Client: A loop phenylalanine, ringed by antibody side chains, stands out at this site on a Clostridium DUF3892 domain-containing protein.

The target sequence is: MYIDQTFAHTIVGVVRDEQGEIAAYKLENGEIVSKEEAVTLAKQSAIKGVSVGVSKLGEEFLKSLPDNDINNNLQNLPVVEREDINKQ

The starting antibody Fv is: VH: EVQLVQSGAEVKKPGSSVKVSCKASGYTFSGRLISWVRQAPGQGLEWMGVIYALLGRTNYAQKFQGRVTITADESTSTAYMELSSLRSEDTAVYYCARLDRIVSYYLAYWGQGTLVTVSS VL: NFMLTQPHSVSESPGKTVTISCTRSSGSIDRGSVQWYQQRPGSAPTTVIYEANKRPSGVPDRFSGSIDSSSNSASLTISGLKTEDEADYYCQSVENSNLYFVFGGGTKLTVL

A model of the two together, with the target as the first chain:
């Protein structure tokens, strides 16, 4: 099935919790979206370069699609500064 | 705080074009999406198109494809909607509206509307 | 491209409950978020429900929204009807990947 992603968003940063796990994502326009919101967008094909995975415990999460672009790897994205989070 | 202020009412002849402006304030202009929606007298809301200025992207309703052009000027924080080849059935109030957060996809902020009357 | 179909009008008495339907013609109602707007005469629309069932700040909790996947529809329910609820109501959805917006035809709510 072909899905047009012309308006799809790009994740440019991550927010990590106290355990170092990804808690939220920053989009190209500066918006911070929760993990749940990001999964919803990904299921709607609204985020480039990701798919939705399911953990052993049934939790949905984003994972990078394989494309050899290191900038698309979610684990390599910059950590969003606390100041930028408060701007939301 | 978010405001969308539109240009004033216009009277146009069939076959001409109209360009309605929408000046935005209270937010980072390029980072939010602006849609244009019209409403003919006594009729429902009709989506015309959207612009995402940050990425330079537009999409238009199929009905208006080829007649509508939506643009933005970041330096003035102003979006424009131009509709060409006007007909009497294009008489309507034209609204600009900004999406809330991208994830919400709802038109949270509306301009005051611009009446465009197409008559001979 | 899809259409959203609403009843042309509904009416009900103050204090009662009304439900306005919004049926999607093709593709699943679950593919895009669903919004509901209220429009009073002479005014721009305002949002009463977003993302199918969420209320913006300031919208009373007597407004609620739901999705029925089996009938491919969304519903706006207004309980405890007040005369100020008399307005036109529009559903709206989106094809999120290309941001193609669709409005329903609108429903005139009369509170008798």

Consultant: That residue is Phe7. Every structure and binding change here is computed, not measured. Numbering runs sequentially along each chain; binder residues carry VH or VL, and unlabelled ones are the target's. Each variant builds on the incumbent, the best design so far.

Client: VH Arg57 rests on Phe7 near Lys48, while VL Ser97 touches Ser45 and hydrogen-bonds to the Asp4 backbone. Does VH R57A with VL S97I show enhanced affinity over the start?

Consultant: Yes, predicted affinity is enhanced, making this the incumbent. The alanine touches Thr6 and Phe7, and the isoleucine Ile3 and Ser45. Relieving repulsion from Lys48 may help, as may the added nonpolar surface.

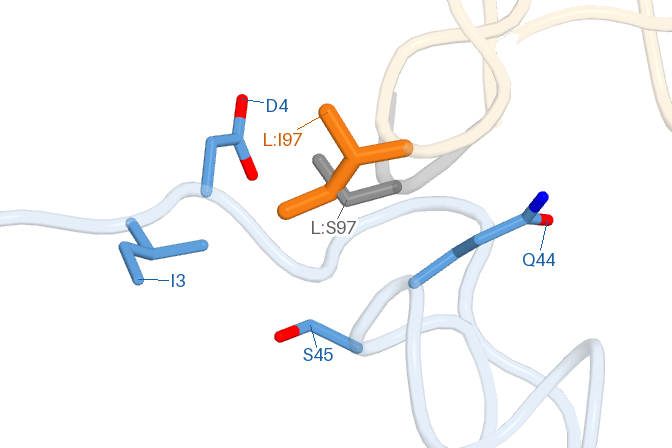
VL S97I beside Ile3, Asp4, Gln44 and Ser45, with the old side chain gray, the new orange and target residues blue. Only one of the repeated predictions is pictured each time, with dashes for its possible hydrogen bonds; the description keeps to bonds found in a majority of the models.

Client: VH Leu54 touches Glu28 and Asn29. VH Arg101 lies against Glu31, bonds to the Ile32 backbone and salt-bridges Glu37. VH L54I with VH R101G: keep or toss?

Consultant: Toss; modelled binding worsens. The isoleucine reaches only Asn29, and the glycine holds nothing steadily. Removing a positive charge from this acidic patch is a likely cost.

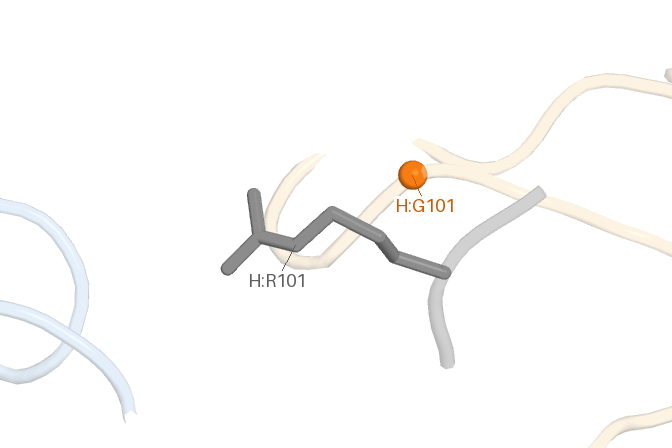
VH R101G, with the old binder overlaid on the new pose.

Client: Neither VH Asp100 nor VL Gly32 has a steady contact. Does VH D100Y with VL G32Y retain less affinity than the incumbent?

Consultant: No, it is predicted to hold more, and both mutations carry forward. VL Tyr32 lies against Gln44, while VH Tyr100 only grazes Glu31. Gln44 also gains VH Tyr105 and VL Ile97 as partners, losing VL Asn96. Enclosing that helix residue more fully may explain the gain.

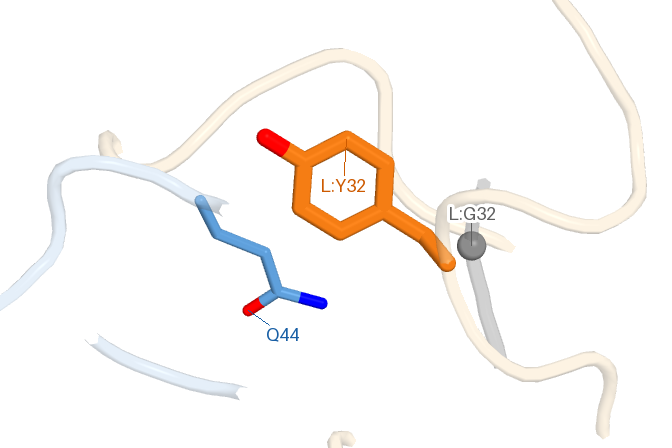
VL G32Y beside Gln44.

Client: VH Leu55 brushes Thr6, Ala8 and Glu28, and VH Val103 touches Glu37 and Leu41. Is VH L55M with VH V103I expected to keep, gain or lose binding?

Consultant: Likely to keep it, so the incumbent stays. The methionine remains peripheral, and the isoleucine adds Val33. Both swaps preserve nonpolar character, which probably explains the tolerance.

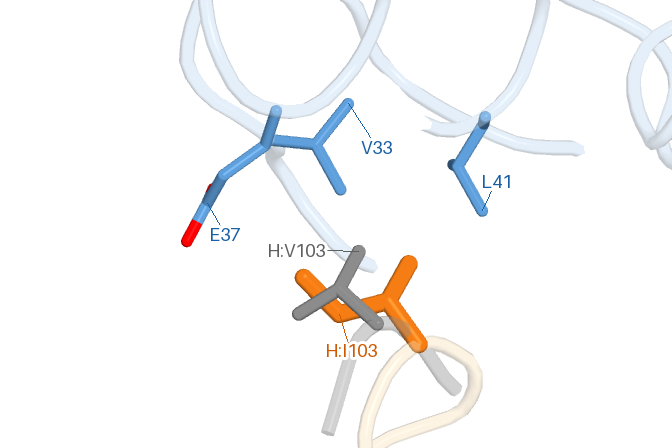
VH V103I with Val33, Glu37 and Leu41.

Client: VH Tyr52 touches Phe7 and His9 and hydrogen-bonds to Glu28. VH Arg101 holds Ile32 and Glu37, and VH Val103 meets Glu37 and Leu41. Does combining VH Y52L, R101K and V103A enhance affinity?

Consultant: No, predicted affinity is greatly diminished. No reliable pose emerges, so new contacts cannot be described. Shortening three interface side chains together may remove too much support.

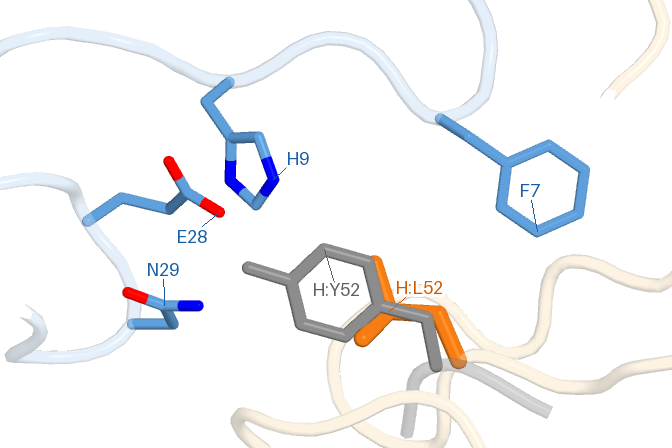
VH Y52L with Phe7, His9, Glu28 and Asn29.

Client: VH Arg32 salt-bridges Glu31 and bonds to the Gln88 backbone. VH Ile102 touches His9 and Glu31, its backbone bonding to the latter. VH R32H with VH I102R: keep or toss?

Consultant: Toss; computed binding worsens. The histidine makes no lasting contact, while the new arginine hydrogen-bonds to His9. Both positions let go of Glu31, and the new bond apparently cannot compensate.

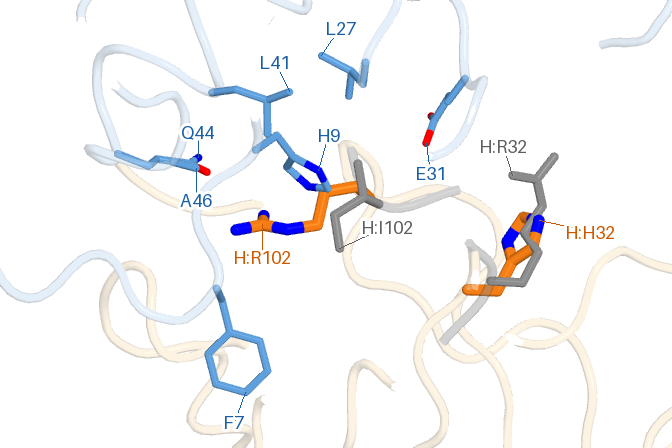
VH I102R and R32H amid target residues including His9, Leu27 and Glu31.

Client: VH Leu33 touches Phe7, and VH Arg101 holds Ile32 and Glu37. Does VH L33Y with VH R101I retain less affinity?

Consultant: Yes, far less by prediction, and the pose is too uncertain to read. Isoleucine cannot form a salt bridge, and tyrosine might crowd Phe7, but both explanations are conjecture.

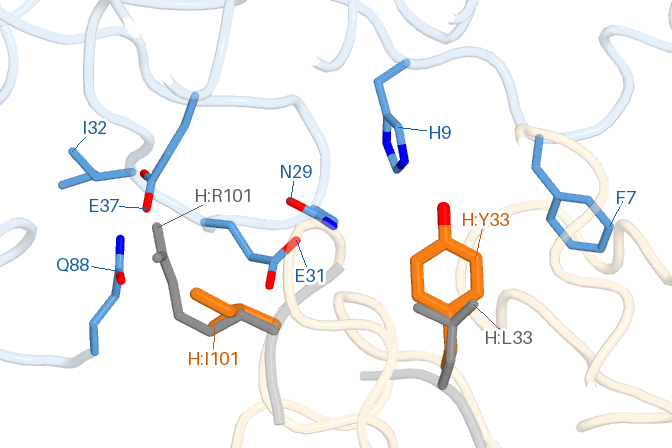
VH R101I and L33Y amid target residues including Phe7, Glu31, Ile32 and Glu37.

Client: VH Thr58 skims Phe7. Would VH T58W with VH R101L, again replacing the partner of Ile32 and Glu37, keep, gain or lose binding?

Consultant: It is expected to lose a great deal. The tryptophan merely brushes Tyr2 and Phe7. The leucine touches Glu31 but supplies neither charge nor side-chain hydrogen bonds, a plausible source of the loss.

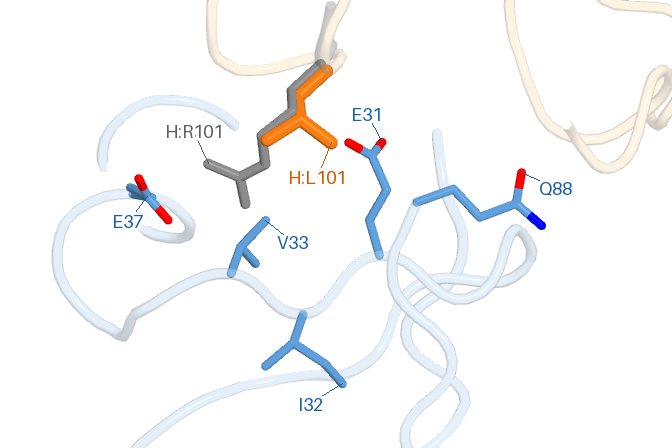
VH R101L with Glu31, Ile32, Val33, Glu37 and Gln88.

Client: VH Leu33 touches Phe7, VH Leu55 grazes Thr6, Ala8 and Glu28, and VL Asn53 has no steady partner. Does the variant with VH L33A, VH L55K and VL N53D show enhanced affinity?

Consultant: Yes, enhanced in the model, and it becomes the incumbent. The lysine lies along Phe7 and Glu28 and bonds to the Ala8 backbone, despite nearby Lys48. Neither other new residue contacts the target steadily, though hydrogen bonds appear elsewhere to Ile85 and Gln88 in its tail. Lysine's reach and amino group may suit this spot, but its contribution is not isolated.

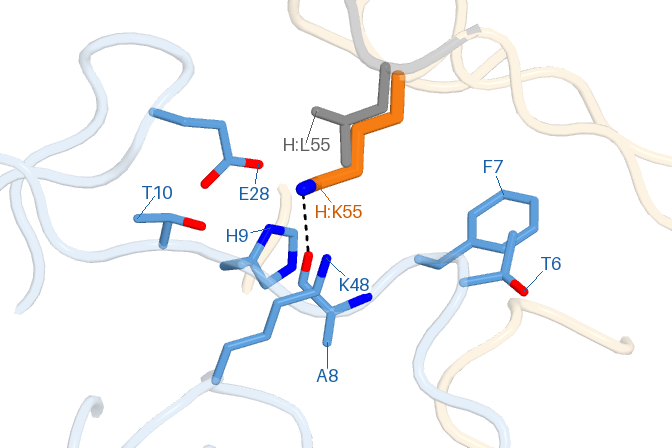
VH L55K amid target residues including Phe7, Ala8, Glu28 and Lys48.

Client: VH Leu54 covers Glu28 and Asn29, and VH Ile102 covers His9 and Glu31. VH L54P with VH I102N: keep or toss?

Consultant: Toss; predicted binding worsens. The proline loses touch, and the asparagine keeps only the backbone bond to Glu31. Lost packing at either position could be responsible.

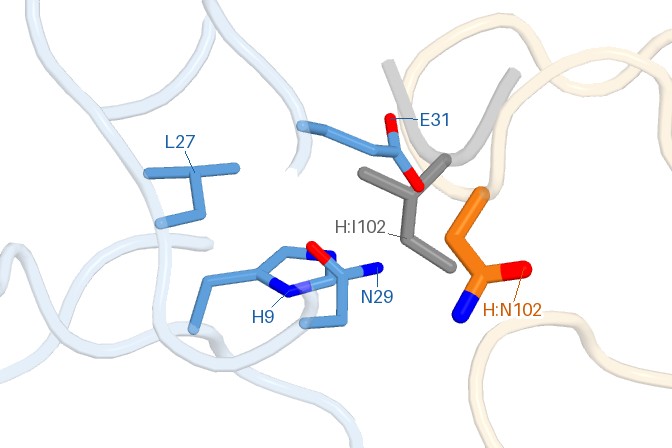
VH I102N with His9, Leu27, Asn29 and Glu31.

Client: VH Lys55 meets Phe7, Ala8 and Glu28, and VH Arg101 now salt-bridges both Glu31 and Glu37. Does VH K55I with VH R101E retain less affinity?

Consultant: Yes, it is computed to retain less. The isoleucine keeps only Phe7, and the glutamate sits against Glu31. Trading salt bridges for repulsion probably hurts, and losing the Ala8 bond may too.

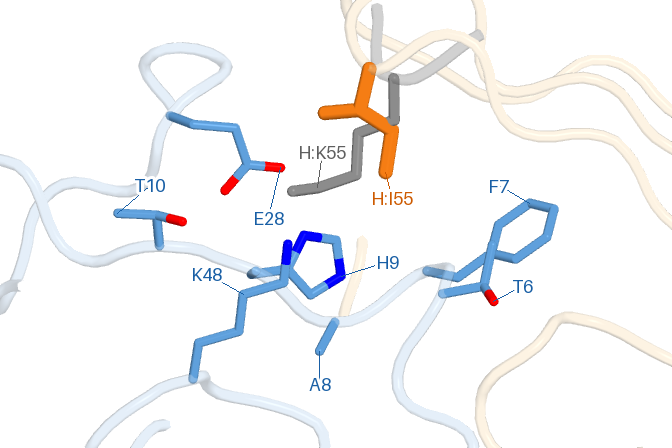
VH K55I amid target residues including Phe7, Ala8 and Glu28.

Client: VH Tyr109 brushes Lys87 and Gln88, and VL Tyr32 rests on Gln44. Should VH Y109S with VL Y32N keep, gain or lose binding?

Consultant: It is predicted to lose heavily. The serine has no steady contact, and the asparagine hardly reaches Gln44. That fits a useful role for the VL ring, although VH Tyr109 might also support its own loop.

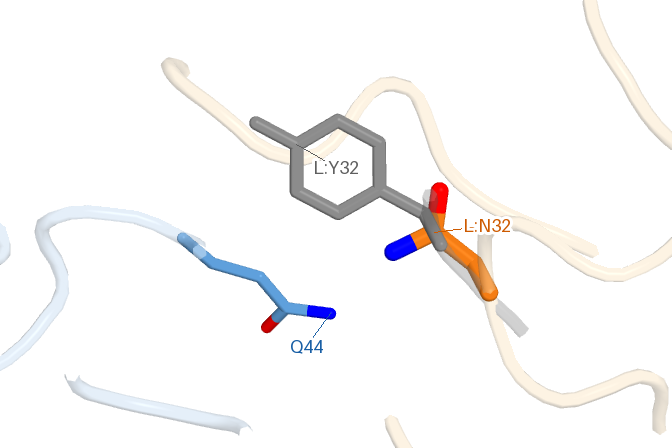
VL Y32N beside Gln44.

Client: VH Gly26 has no steady partner, VH Tyr52 meets Phe7 and Glu28, and VH Ala57 touches Phe7. Does combining VH G26Q, Y52N and A57W enhance affinity?

Consultant: No, modelled affinity is sharply diminished. The tryptophan still touches Phe7, but neither the glutamine nor the asparagine engages the target. I suspect the missing tyrosine ring and hydroxyl, though tryptophan's bulk could contribute.

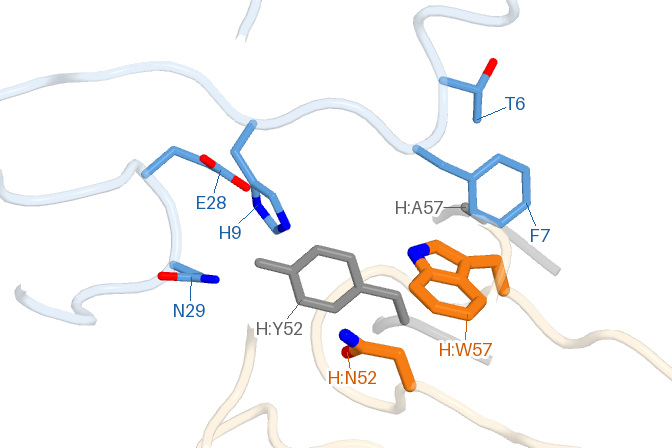
VH Y52N and A57W with Thr6, Phe7, His9, Glu28 and Asn29.

Client: Alongside VH Tyr52 on Phe7 and Glu28, VH Leu54 touches Glu28 and Asn29, and VH Arg98 bonds to the Gln88 backbone. VH Y52R, L54V and R98Y: keep or toss?

Consultant: Toss; predicted binding worsens greatly. The new arginine contacts Phe7 and salt-bridges Glu28, but the valine and new tyrosine make no steady contact. A salt bridge apparently cannot offset the missing ring and the other losses.

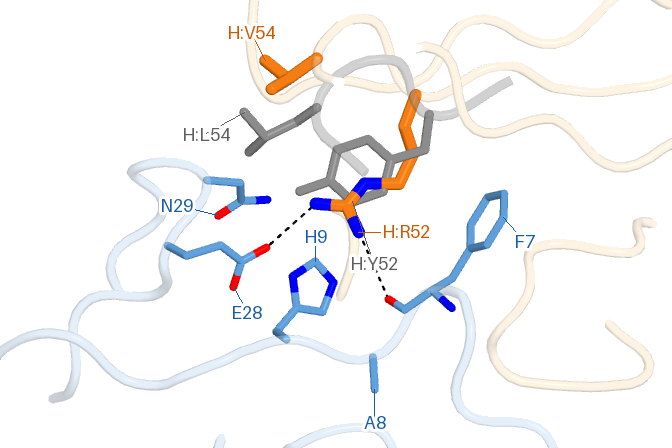
VH Y52R and L54V with Phe7, Ala8, His9, Glu28 and Asn29.

Client: VH R98L replaces that same Gln88 partner, and VH I102F changes the residue on His9 and Glu31. Does the pair retain less affinity?

Consultant: No, about the same by prediction, so the incumbent stands. The phenylalanine keeps His9 but not Glu31, the leucine disengages, and bonds to Ile85 and Gln88 vanish elsewhere too. Those tail contacts may therefore matter little.

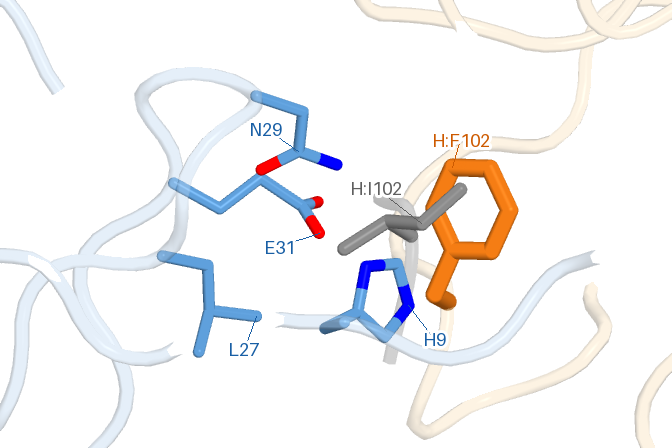
VH I102F with His9, Leu27, Asn29 and Glu31.

Client: VH Lys55 meets Phe7, Ala8 and Glu28, and VH Ala57 touches Phe7. Is VH K55R with VH A57P expected to keep, gain or lose binding?

Consultant: Likely to keep it, and neither mutation carries forward. The arginine bonds to the backbone of Thr6, Phe7 and Ala8 but leaves Glu28, while the proline touches Thr6 and Phe7. Gains and losses may cancel.

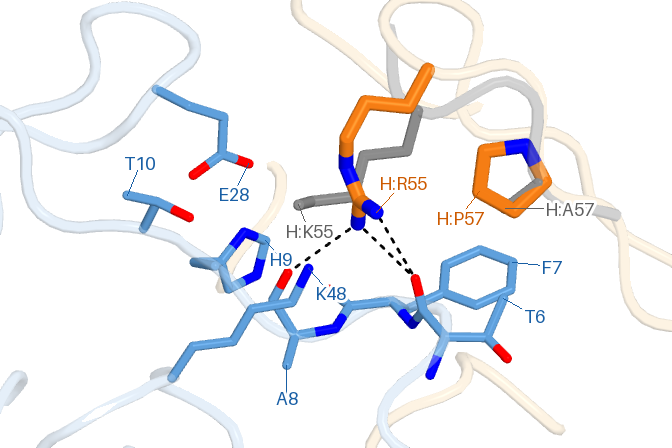
VH K55R and A57P amid target residues including Thr6, Phe7, Ala8 and Glu28.

Client: Which design comes out best overall?

Consultant: The one carrying VH L33A, L55K, R57A and D100Y with VL G32Y, N53D and S97I. It is predicted to bind far better than the start, with moderate confidence in its interface.

Its sequence is: VH: EVQLVQSGAEVKKPGSSVKVSCKASGYTFSGRAISWVRQAPGQGLEWMGVIYALKGATNYAQKFQGRVTITADESTSTAYMELSSLRSEDTAVYYCARLYRIVSYYLAYWGQGTLVTVSS VL: NFMLTQPHSVSESPGKTVTISCTRSSGSIDRYSVQWYQQRPGSAPTTVIYEADKRPSGVPDRFSGSIDSSSNSASLTISGLKTEDEADYYCQSVENINLYFVFGGGTKLTVL

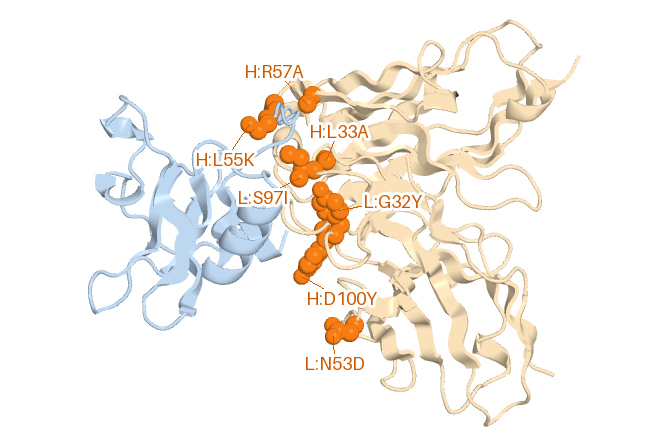
The whole final complex, target pale blue and binder pale orange, with side chains that differ from the start as orange spheres.

Client: What does this target want from a binder?

Consultant: The predictions favor positive charge facing Glu31 and Glu37, from VH Arg101 and probably VH Arg32, and a tyrosine at VH 52 spanning Phe7 and Glu28. Every variant replacing VH Arg101 or VH Tyr52 fares worse, though always alongside other mutations.

Around Phe7, they favor a compact residue at VH 57 and a long hydrogen-bond donor, lysine or arginine, at VH 55. Nonpolar side chains suit VH 54 against Glu28 and Asn29, VH 102 against His9, and VH 103 against Val33 and Leu41. Gln44 appears best enclosed by VL Tyr32, VL Ile97 and VH Tyr105.

They argue against neutral or acidic residues at VH 101, giving up the rings at VH 52 and VL 32, and trading close packing for polar groups. Extra hydrogen bonds alone, especially to the target's tail, need not improve predicted binding.